Shaping a helical minibinder to the aromatic face of CspA

The binding site on cold shock-like protein CspA, from Pseudomonadota, is an open β-sheet studded with aromatic rings and bordered by charged loops. A partner must cover those rings closely enough to displace water, while giving the polar groups at the rim either a counterpart or access to solvent. Here a 92-residue minibinder lies across the site, mainly by way of its second and third helices. All structures and binding changes described are computed, not measured.

Target sequence: MPSGTVKWFNDAKGFGFIQPDGGGPDAFAHFSAIQAEGFKTLKEGARVEFELAEGAKGVMATNIRPSNDNTTSPPAPSSPAPETGL

Starting binder sequence: GPGTPEERRERALMRKVRKVGAPFFEELKNYIRKNAKKLSMRQLYDLLVKYFEKAEREVYKKYPNAKGEIVDIVLSESAYEVYNLALRLKAQ

Computed backbone of the complex, before any changes:
Amino acid sequence: MPSGTVKWFNDAKGFGFIQPDGGGPDAFAHFSAIQAEGFKTLKEGARVEFELAEGAKGVMATNIRPSNDNTTSPPAPSSPAPETGL
Amino acid sequence: GPGTPEERRERALMRKVRKVGAPFFEELKNYIRKNAKKLSMRQLYDLLVKYFEKAEREVYKKYPNAKGEIVDIVLSESAYEVYNLALRLKAQ
Repeated sequence: MPSGTVKWFNDAKGFGFIQPDGGGPDAFAHFSAIQAEGFKTLKEGARVEFELAEGAKGVMATNIRPSNDNTTSPPAPSSPAPETGL
Repeated sequence: GPGTPEERRERALMRKVRKVGAPFFEELKNYIRKNAKKLSMRQLYDLLVKYFEKAEREVYKKYPNAKGEIVDIVLSESAYEVYNLALRLKAQ
């Protein structure tokens, strides 16, 4: 199953680009190809699974959905506020 | 031609949108050919949106009742073509 990372997506215009894992050209992503309930947008850096199709202008992503791969957010930087000490 | 009346209408609209949008995306491609090495990715994304919007405004000026889904997908495919050109030239 192809997977990759959202490189950029514009919510207002409903299109963007996905960088596939393993290389190759970036895939075109249109909001109409997003196949998740409640999701009609992609966030930059999001992990996605998709299928590749040839389009008139290059490689298109279809059936785009959130990936369950284990991309955890980096830990937030420590707050400068001290922890409650012992 | 072939297909349902709605499908024929949609294909005809796609051709019209491509024709209206082409001068805008050709202008952007010419700019990219001259400037690719010094454009940041953020500047590239901003240009794609800017020219999409310029083409979009002209499409609705000529075809006020155009189906928005069709207009958006055709113009975004045109933006993708420019994106690929820009990446190729930046990598040279």

At the start, binder helix 2 runs past the target's Trp8, Lys13, Phe15 and Phe17, while helix 3 shares those phenylalanines and also covers Phe28, His30 and the loop around Lys57. Each design is made from, and compared with, the baseline, meaning the best design so far.

Design 1. If Y45M + I73F + S76G is engineered into this binder, the target is predicted to find it a looser partner. Binder Met45 still meets target Trp8 and Phe17, but without tyrosine's flat ring. Binder Phe73 extends beyond target His30 to Phe28 and Met60, whereas Gly76 gives up most of serine's contact with target Phe15 and Phe28. These gains and losses cannot be separated here, and the starting binder remains the baseline.

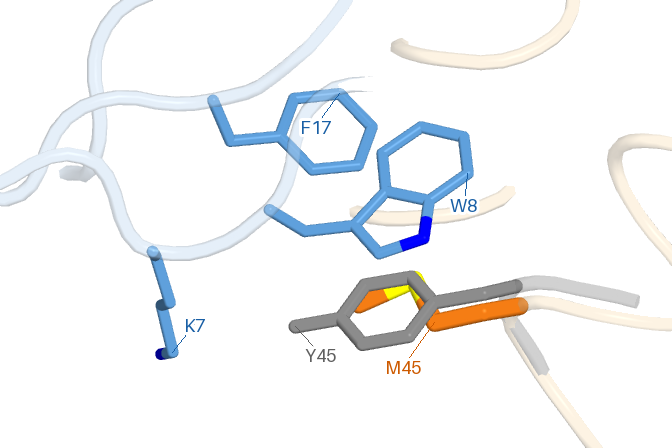
Y45M beside target Lys7, Trp8 and Phe17, with the old side chain gray, the new one orange and target residues blue. Each close-up shows one of several predicted models, with close polar atoms joined by dashes; only those that persist from model to model count as bonds in the text.

Design 2. If the binder undergoes F52I + Y83E + L87I, its complex with the target is expected to form far less readily. Binder Ile52 keeps target Phe15 but lets go of Lys13, and position 87 stays peripheral. Binder Tyr83 hydrogen-bonds to target Lys7 and Asp26; glutamate pairs with the lysine but brings its negative charge close to the aspartate. That repulsion and thinner packing along helix 2 may both contribute. The mutations are dropped.

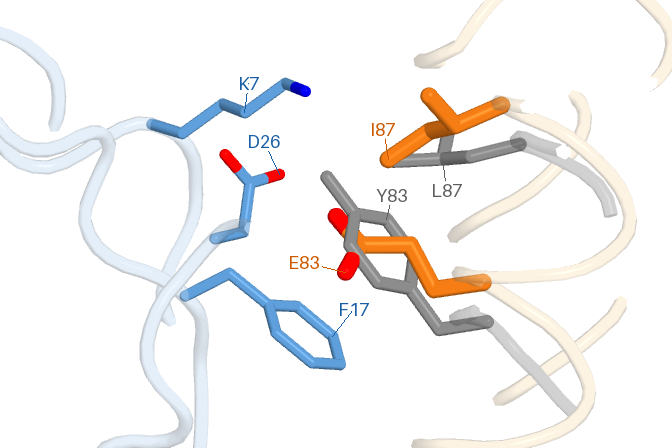
Y83E and L87I with target Lys7, Phe17 and Asp26.

Design 3. E77V + Y80A + E81D within the binding region strongly disfavors predicted binding. The variant has no reliable placement on the target, so only the old contacts offer clues. Binder Tyr80 nestles among target Phe17, Phe28 and the stretch from Lys57 to Val59, a space alanine cannot fill. Binder Glu77 and Glu81, which meet target Phe28 and Lys57 respectively, change too, so the cause may be shared. The baseline stands.

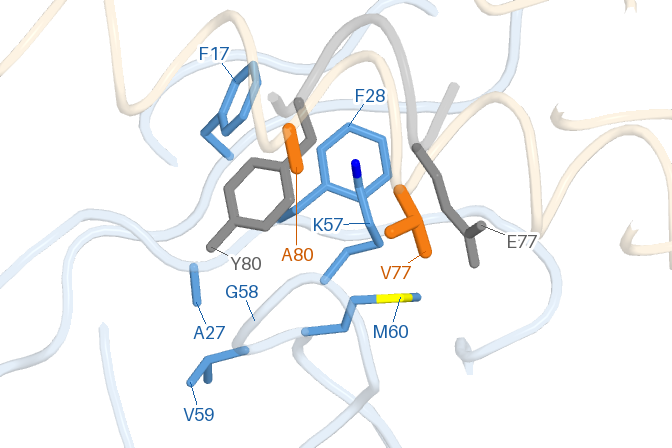
Y80A and E77V with target Phe17, Phe28 and Lys57 through Met60.

Design 4. With L48W + V49F + F52Q + Y80S built in, the target is predicted to find the binder a much looser partner. No dependable complex emerges. In the baseline, binder Leu48 rests on target Phe17 and Val49 on target Trp8, where larger rings might crowd. Meanwhile, polar side chains replace the binder rings covering target Phe15 and Phe28. Either kind of change could spoil the fit, and none is kept.

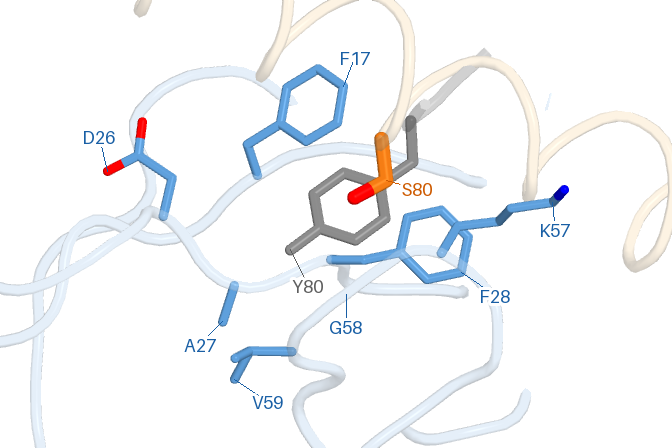
Y80S among target Phe17, Phe28, Lys57 and Val59, with the variant laid onto the earlier design's pose.

Design 5. After P5L + Y45A + I73F, the complex is expected to form far less readily. Its geometry becomes uncertain. Binder Pro5, in helix 1, has no regular contact to lose, but alanine at 45 removes the ring lying against target Trp8 and Phe17. This echoes design 1, although both designs also carry I73F, so neither isolates position 45. The baseline is unchanged.

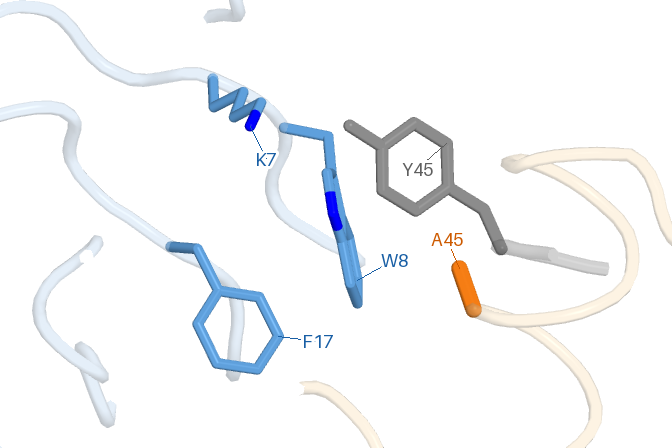
Y45A with target Lys7, Trp8 and Phe17.

Design 6. I73S + S76V + E81D in helix 3 weighs heavily against modelled binding. Binder Ser73 loses isoleucine's contact with target His30, and the shorter Asp81 no longer forms a salt bridge with target Lys57. Binder Val76 touches target Phe15, Phe28 and His30, yet neighboring Glu77 comes away from Phe28. The branched valine may prop the helix off the sheet, though the other losses could suffice. The set is discarded.

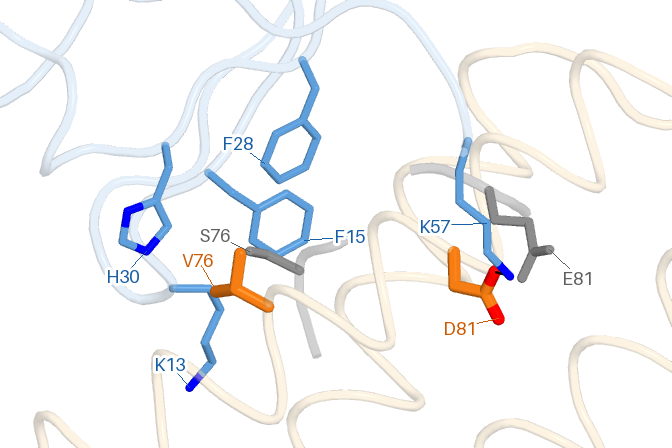
S76V and E81D with target Phe15, Phe28, His30 and Lys57.

Design 7. If S76G alone is introduced, the target is predicted to find the binder an essentially unchanged partner. Glycine only grazes target Phe28, and binder Asn84 loses its hydrogen bond to the target's Lys57 backbone. In exchange, binder Glu69 hydrogen-bonds to target Ser32 and binder Asp72 settles against target His30. The changes appear to balance, and the baseline keeps its serine.

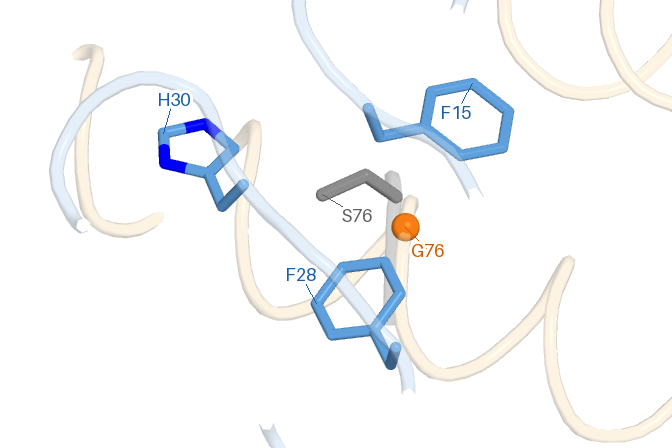
S76G with target Phe15, Phe28 and His30.

Design 8. If the binder undergoes Y80R, the complex is expected to form much less readily. No trustworthy bound arrangement remains, and this time a single mutation is responsible. Arginine is large, but its flexible, charged chain is probably a poor substitute for a ring between target Phe17 and Phe28, especially beside the target's positive Lys57. Tyrosine stays.

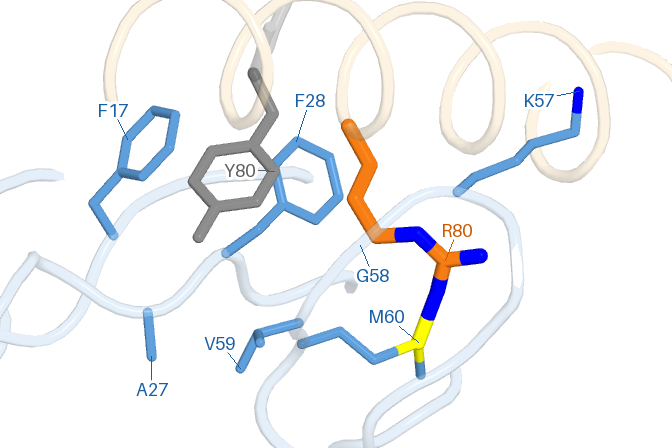
Y80R with target Phe17, Phe28, Lys57 and Val59.

Design 9. E53D + D72E + Y83T + N84L around the edge of the interface sharply disfavors computed binding. The new contacts are too uncertain to read. Shortening binder Glu53 may strain its salt bridge with target Lys13, threonine at 83 probably falls short of target Lys7 and Asp26, and a leucine side chain at 84 cannot hydrogen-bond to the target backbone. No single cause can be assigned, and nothing carries forward.

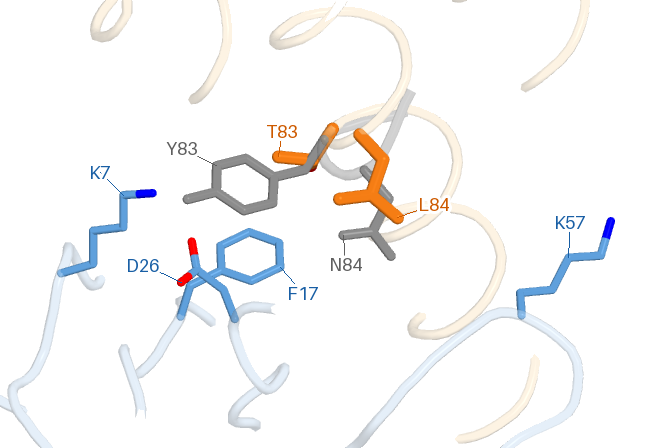
Y83T and N84L with target Lys7, Phe17, Asp26 and Lys57.

Design 10. Given V49F + S76I + Y80K + Y83N, the binder is predicted to be a far looser partner for the target. Again it finds no well-defined position. Helix 3 loses the rings at 80 and 83 that cover target Phe17, while binder positions 49 and 76 gain bulk. Lysine at 80 may repeat the difficulty seen with arginine, though it is not tested alone. The starting binder is still the baseline.

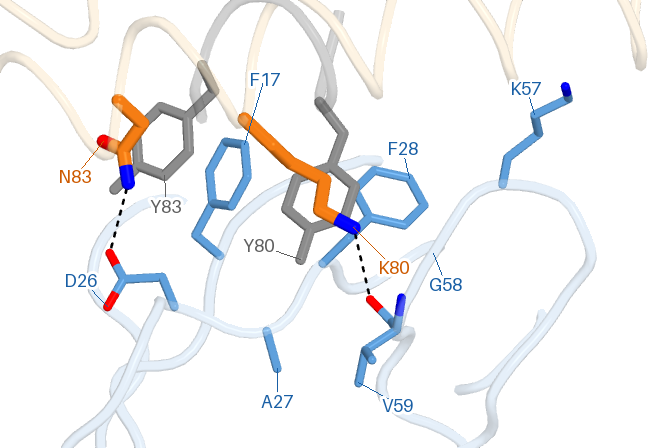
Y80K and Y83N with target Phe17, Asp26, Phe28 and Lys57.

Design 11. With Y80F, the complex is expected to form more readily. Phenylalanine preserves the packing against target Phe17, Phe28, Lys57, Gly58 and Val59, while giving up tyrosine's hydrogen bonds to the backbone of target Asp26 and Val59. A buried hydroxyl must shed its water, and these bonds may not repay that cost; the contacts alone do not explain the gain. This design becomes the baseline.

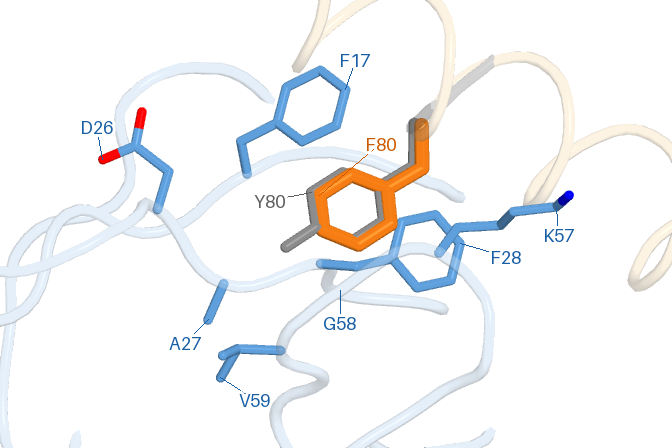
Y80F with target Phe17, Asp26, Phe28 and Val59.

Design 12. R18D + I73F + S76G + F80Y favors predicted binding to the target. In helix 1, where Arg18 makes no lasting contact, aspartate forms a salt bridge with target Lys57. Binder Phe73 spreads over target Phe28, His30 and Met60, and its backbone hydrogen-bonds to His30, perhaps helped by the room Gly76 leaves. Binder Tyr80 regains its hydrogen bonds, and Glu77 gains one to the target's Ala56 backbone. No mutation earns sole credit, but the shared I73F + S76G makes Y45M the likelier liability in design 1. All four enter the baseline.

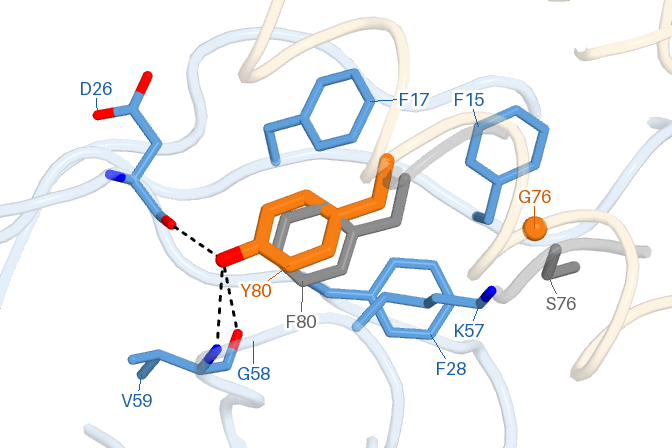
F80Y and S76G with target Phe15, Phe17, Asp26, Phe28 and Val59.

Design 13. If Y83E is engineered into this baseline, the target is predicted to find it a looser partner. As in design 2, binder Glu83 forms a salt bridge with target Lys7 but sits near the like charge of target Asp26. Tyrosine can hydrogen-bond to both while laying a ring against target Phe17, which probably suits this mixed-charge patch better. Tyr83 is retained.

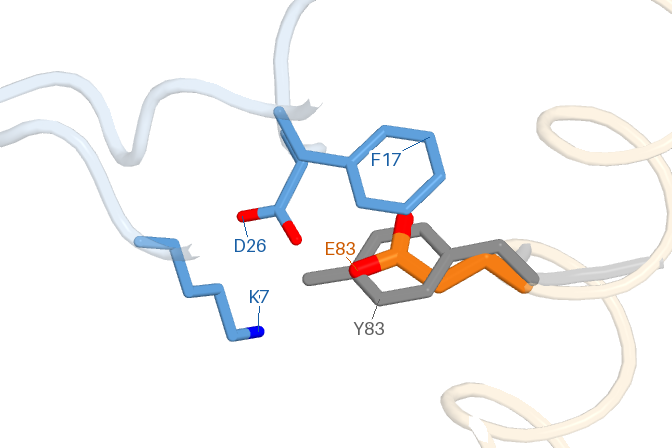
Y83E near target Lys7, Phe17 and Asp26, with the old binder laid onto the new pose.

Design 14. If the binder undergoes N30A, the complex is expected to form about as readily. Binder position 30 lies in helix 1, and neither side chain there consistently reaches the target. Alanine generally suits a helix better than asparagine, but no benefit shows at this interface, and the mutation is not adopted.

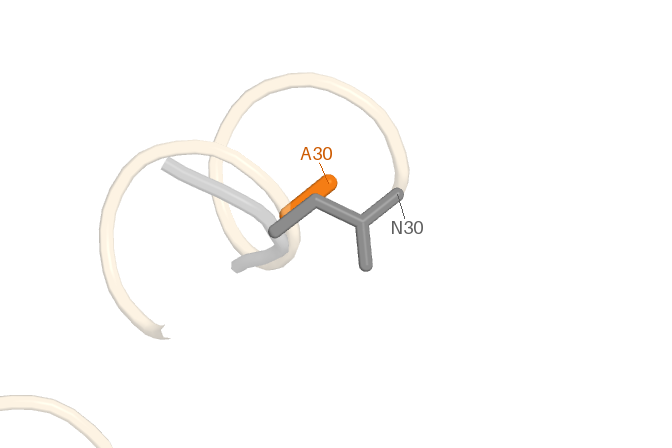
N30A, with no target residue close enough to be drawn.

Design 15. Y45F within the binding region has a roughly neutral influence on predicted binding. Phenylalanine lies against target Trp8 and Phe17 just as tyrosine does. Read alongside the designs containing methionine or alanine here, this suggests that the ring is useful and the hydroxyl dispensable. The baseline keeps Tyr45.

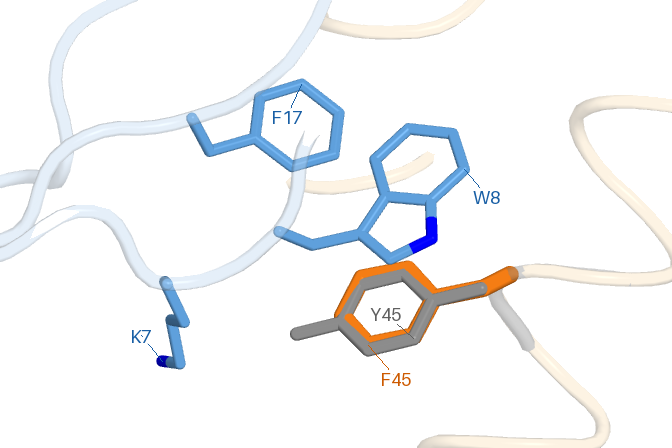
Y45F with target Lys7, Trp8 and Phe17.

Design 16. With D18E + D72S + Y80F in place, the target is predicted to find the binder a tighter partner. Binder Glu18 maintains the salt bridge to target Lys57. Where binder Asp72 only brushes the surface, serine hydrogen-bonds to target His30 and the Lys13 backbone. Binder Phe80 again sheds the hydroxyl's bonds and keeps the ring's packing. Design 11 suggests that Y80F contributes, while the shares of the other mutations are unknown. All three pass into the new baseline.

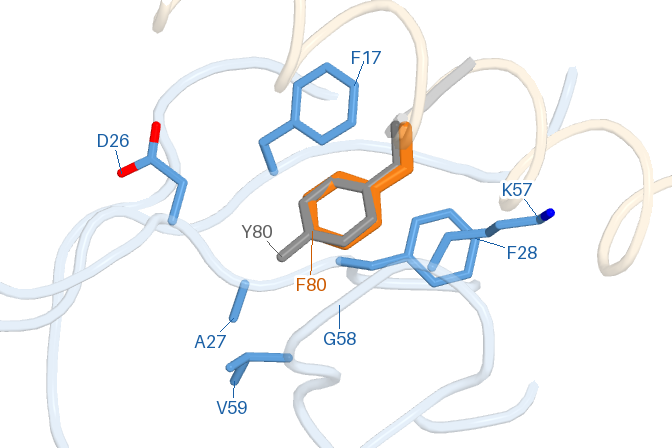
Y80F with target Phe17, Asp26 through Phe28 and Lys57 through Val59.

Design 17. After Y45V + V49G + E77L, the complex is expected to form less readily. Binder Val45 reaches target Trp8 but not Phe17, Gly49 loses contact with target Trp8, and the salt bridge from binder Glu56 to target Lys13 disappears. Binder Leu77 lies against target Phe28 and Lys57 but cannot keep the hydrogen bond to Ala56. Uncovering the rings beneath helix 2 is a plausible cause, though not an isolated one. The baseline holds.

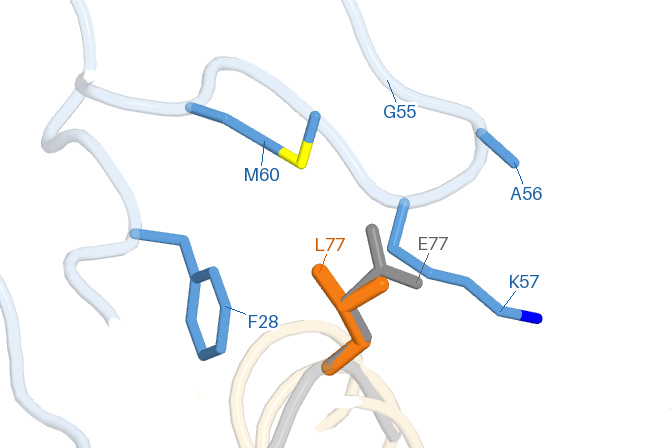
E77L with target Phe28, Ala56 and Lys57.

Design 18. E77M in helix 3 has little net influence on modelled binding. Methionine forfeits glutamate's hydrogen bond to the target's Ala56 backbone, but keeps target Phe28 and adds contact with Gly55, Lys57 and Met60. Broader nonpolar contact seems to offset the lost polar one without surpassing it, so Glu77 stays in the binder.

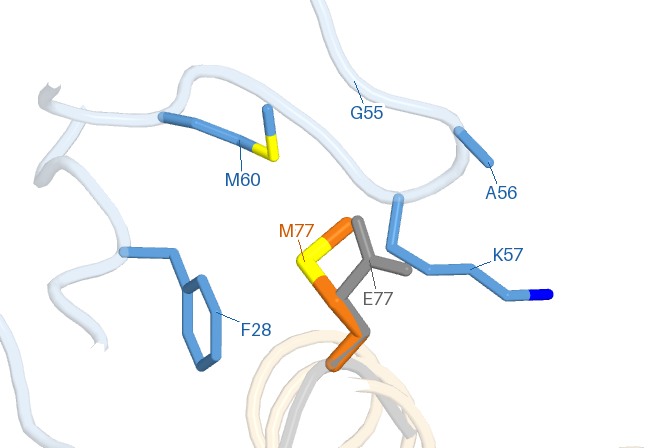
E77M with target Phe28, Gly55, Ala56, Lys57 and Met60.

Design 19. If E77V is introduced, the target is predicted to find the binder much the same partner. Valine touches target Phe28 and Lys57 and gives up the bond to Ala56. Binder Glu18 loses its salt bridge with target Lys57, while binder Asn84 gains a hydrogen bond to that lysine's backbone. This loop apparently accepts several comparable arrangements, and the baseline is unchanged.

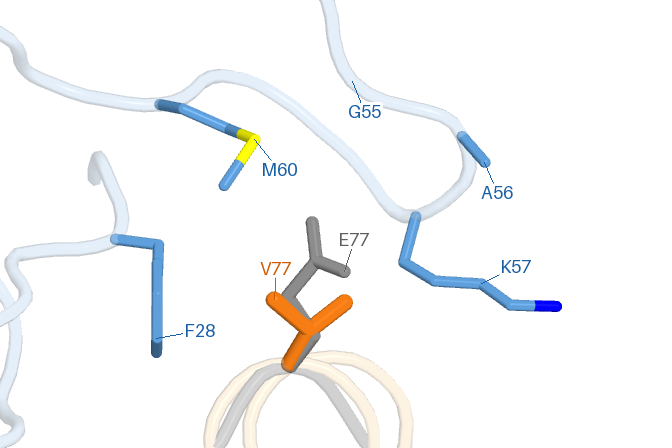
E77V with target Phe28, Ala56, Lys57 and Met60.

The best overall is design 16, which differs from the start by R18E + D72S + I73F + S76G + Y80F. Its predicted binding ranks far above that of the starting binder, and its interface is modelled with confidence.

Final binder sequence: GPGTPEERRERALMRKVEKVGAPFFEELKNYIRKNAKKLSMRQLYDLLVKYFEKAEREVYKKYPNAKGEIVSFVLGESAFEVYNLALRLKAQ

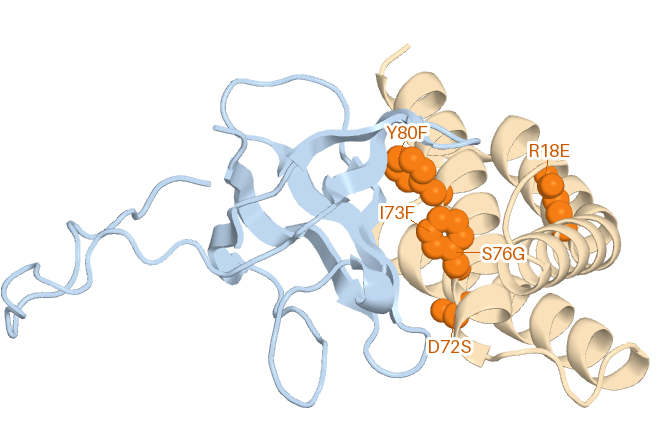
The whole final complex, with the target pale blue, the binder pale orange and side chains that differ from the start as orange spheres.

The predictions favor a binder that answers this target's rings with rings of its own. Binder position 80 is the clearest case: against target Phe17, Phe28 and the Lys57 loop, phenylalanine is preferred to tyrosine, and every design with a small or positively charged residue there fares far worse. At binder position 45, either tyrosine or phenylalanine covers target Trp8 and Phe17, with binder Leu48, Val49 and Phe52 continuing the nonpolar surface. Binder position 83 favors tyrosine, whose neutral hydroxyl can serve both target Lys7 and Asp26.

Near target His30, the favored binder combines a small hydrogen-bonding serine at 72, phenylalanine at 73 and glycine at 76, although the first two are supported only in combinations and glycine alone is neutral. At the rim, binder glutamates 53 and 56 pair with target Lys13, and 18 and 81 with target Lys57. Binder position 77 tolerates glutamate, methionine or valine. The predictions argue against removing the ring at 80 or placing an acid at 83 and, less directly, against shrinking the nonpolar side chains of helix 2 or adding branched bulk at 76.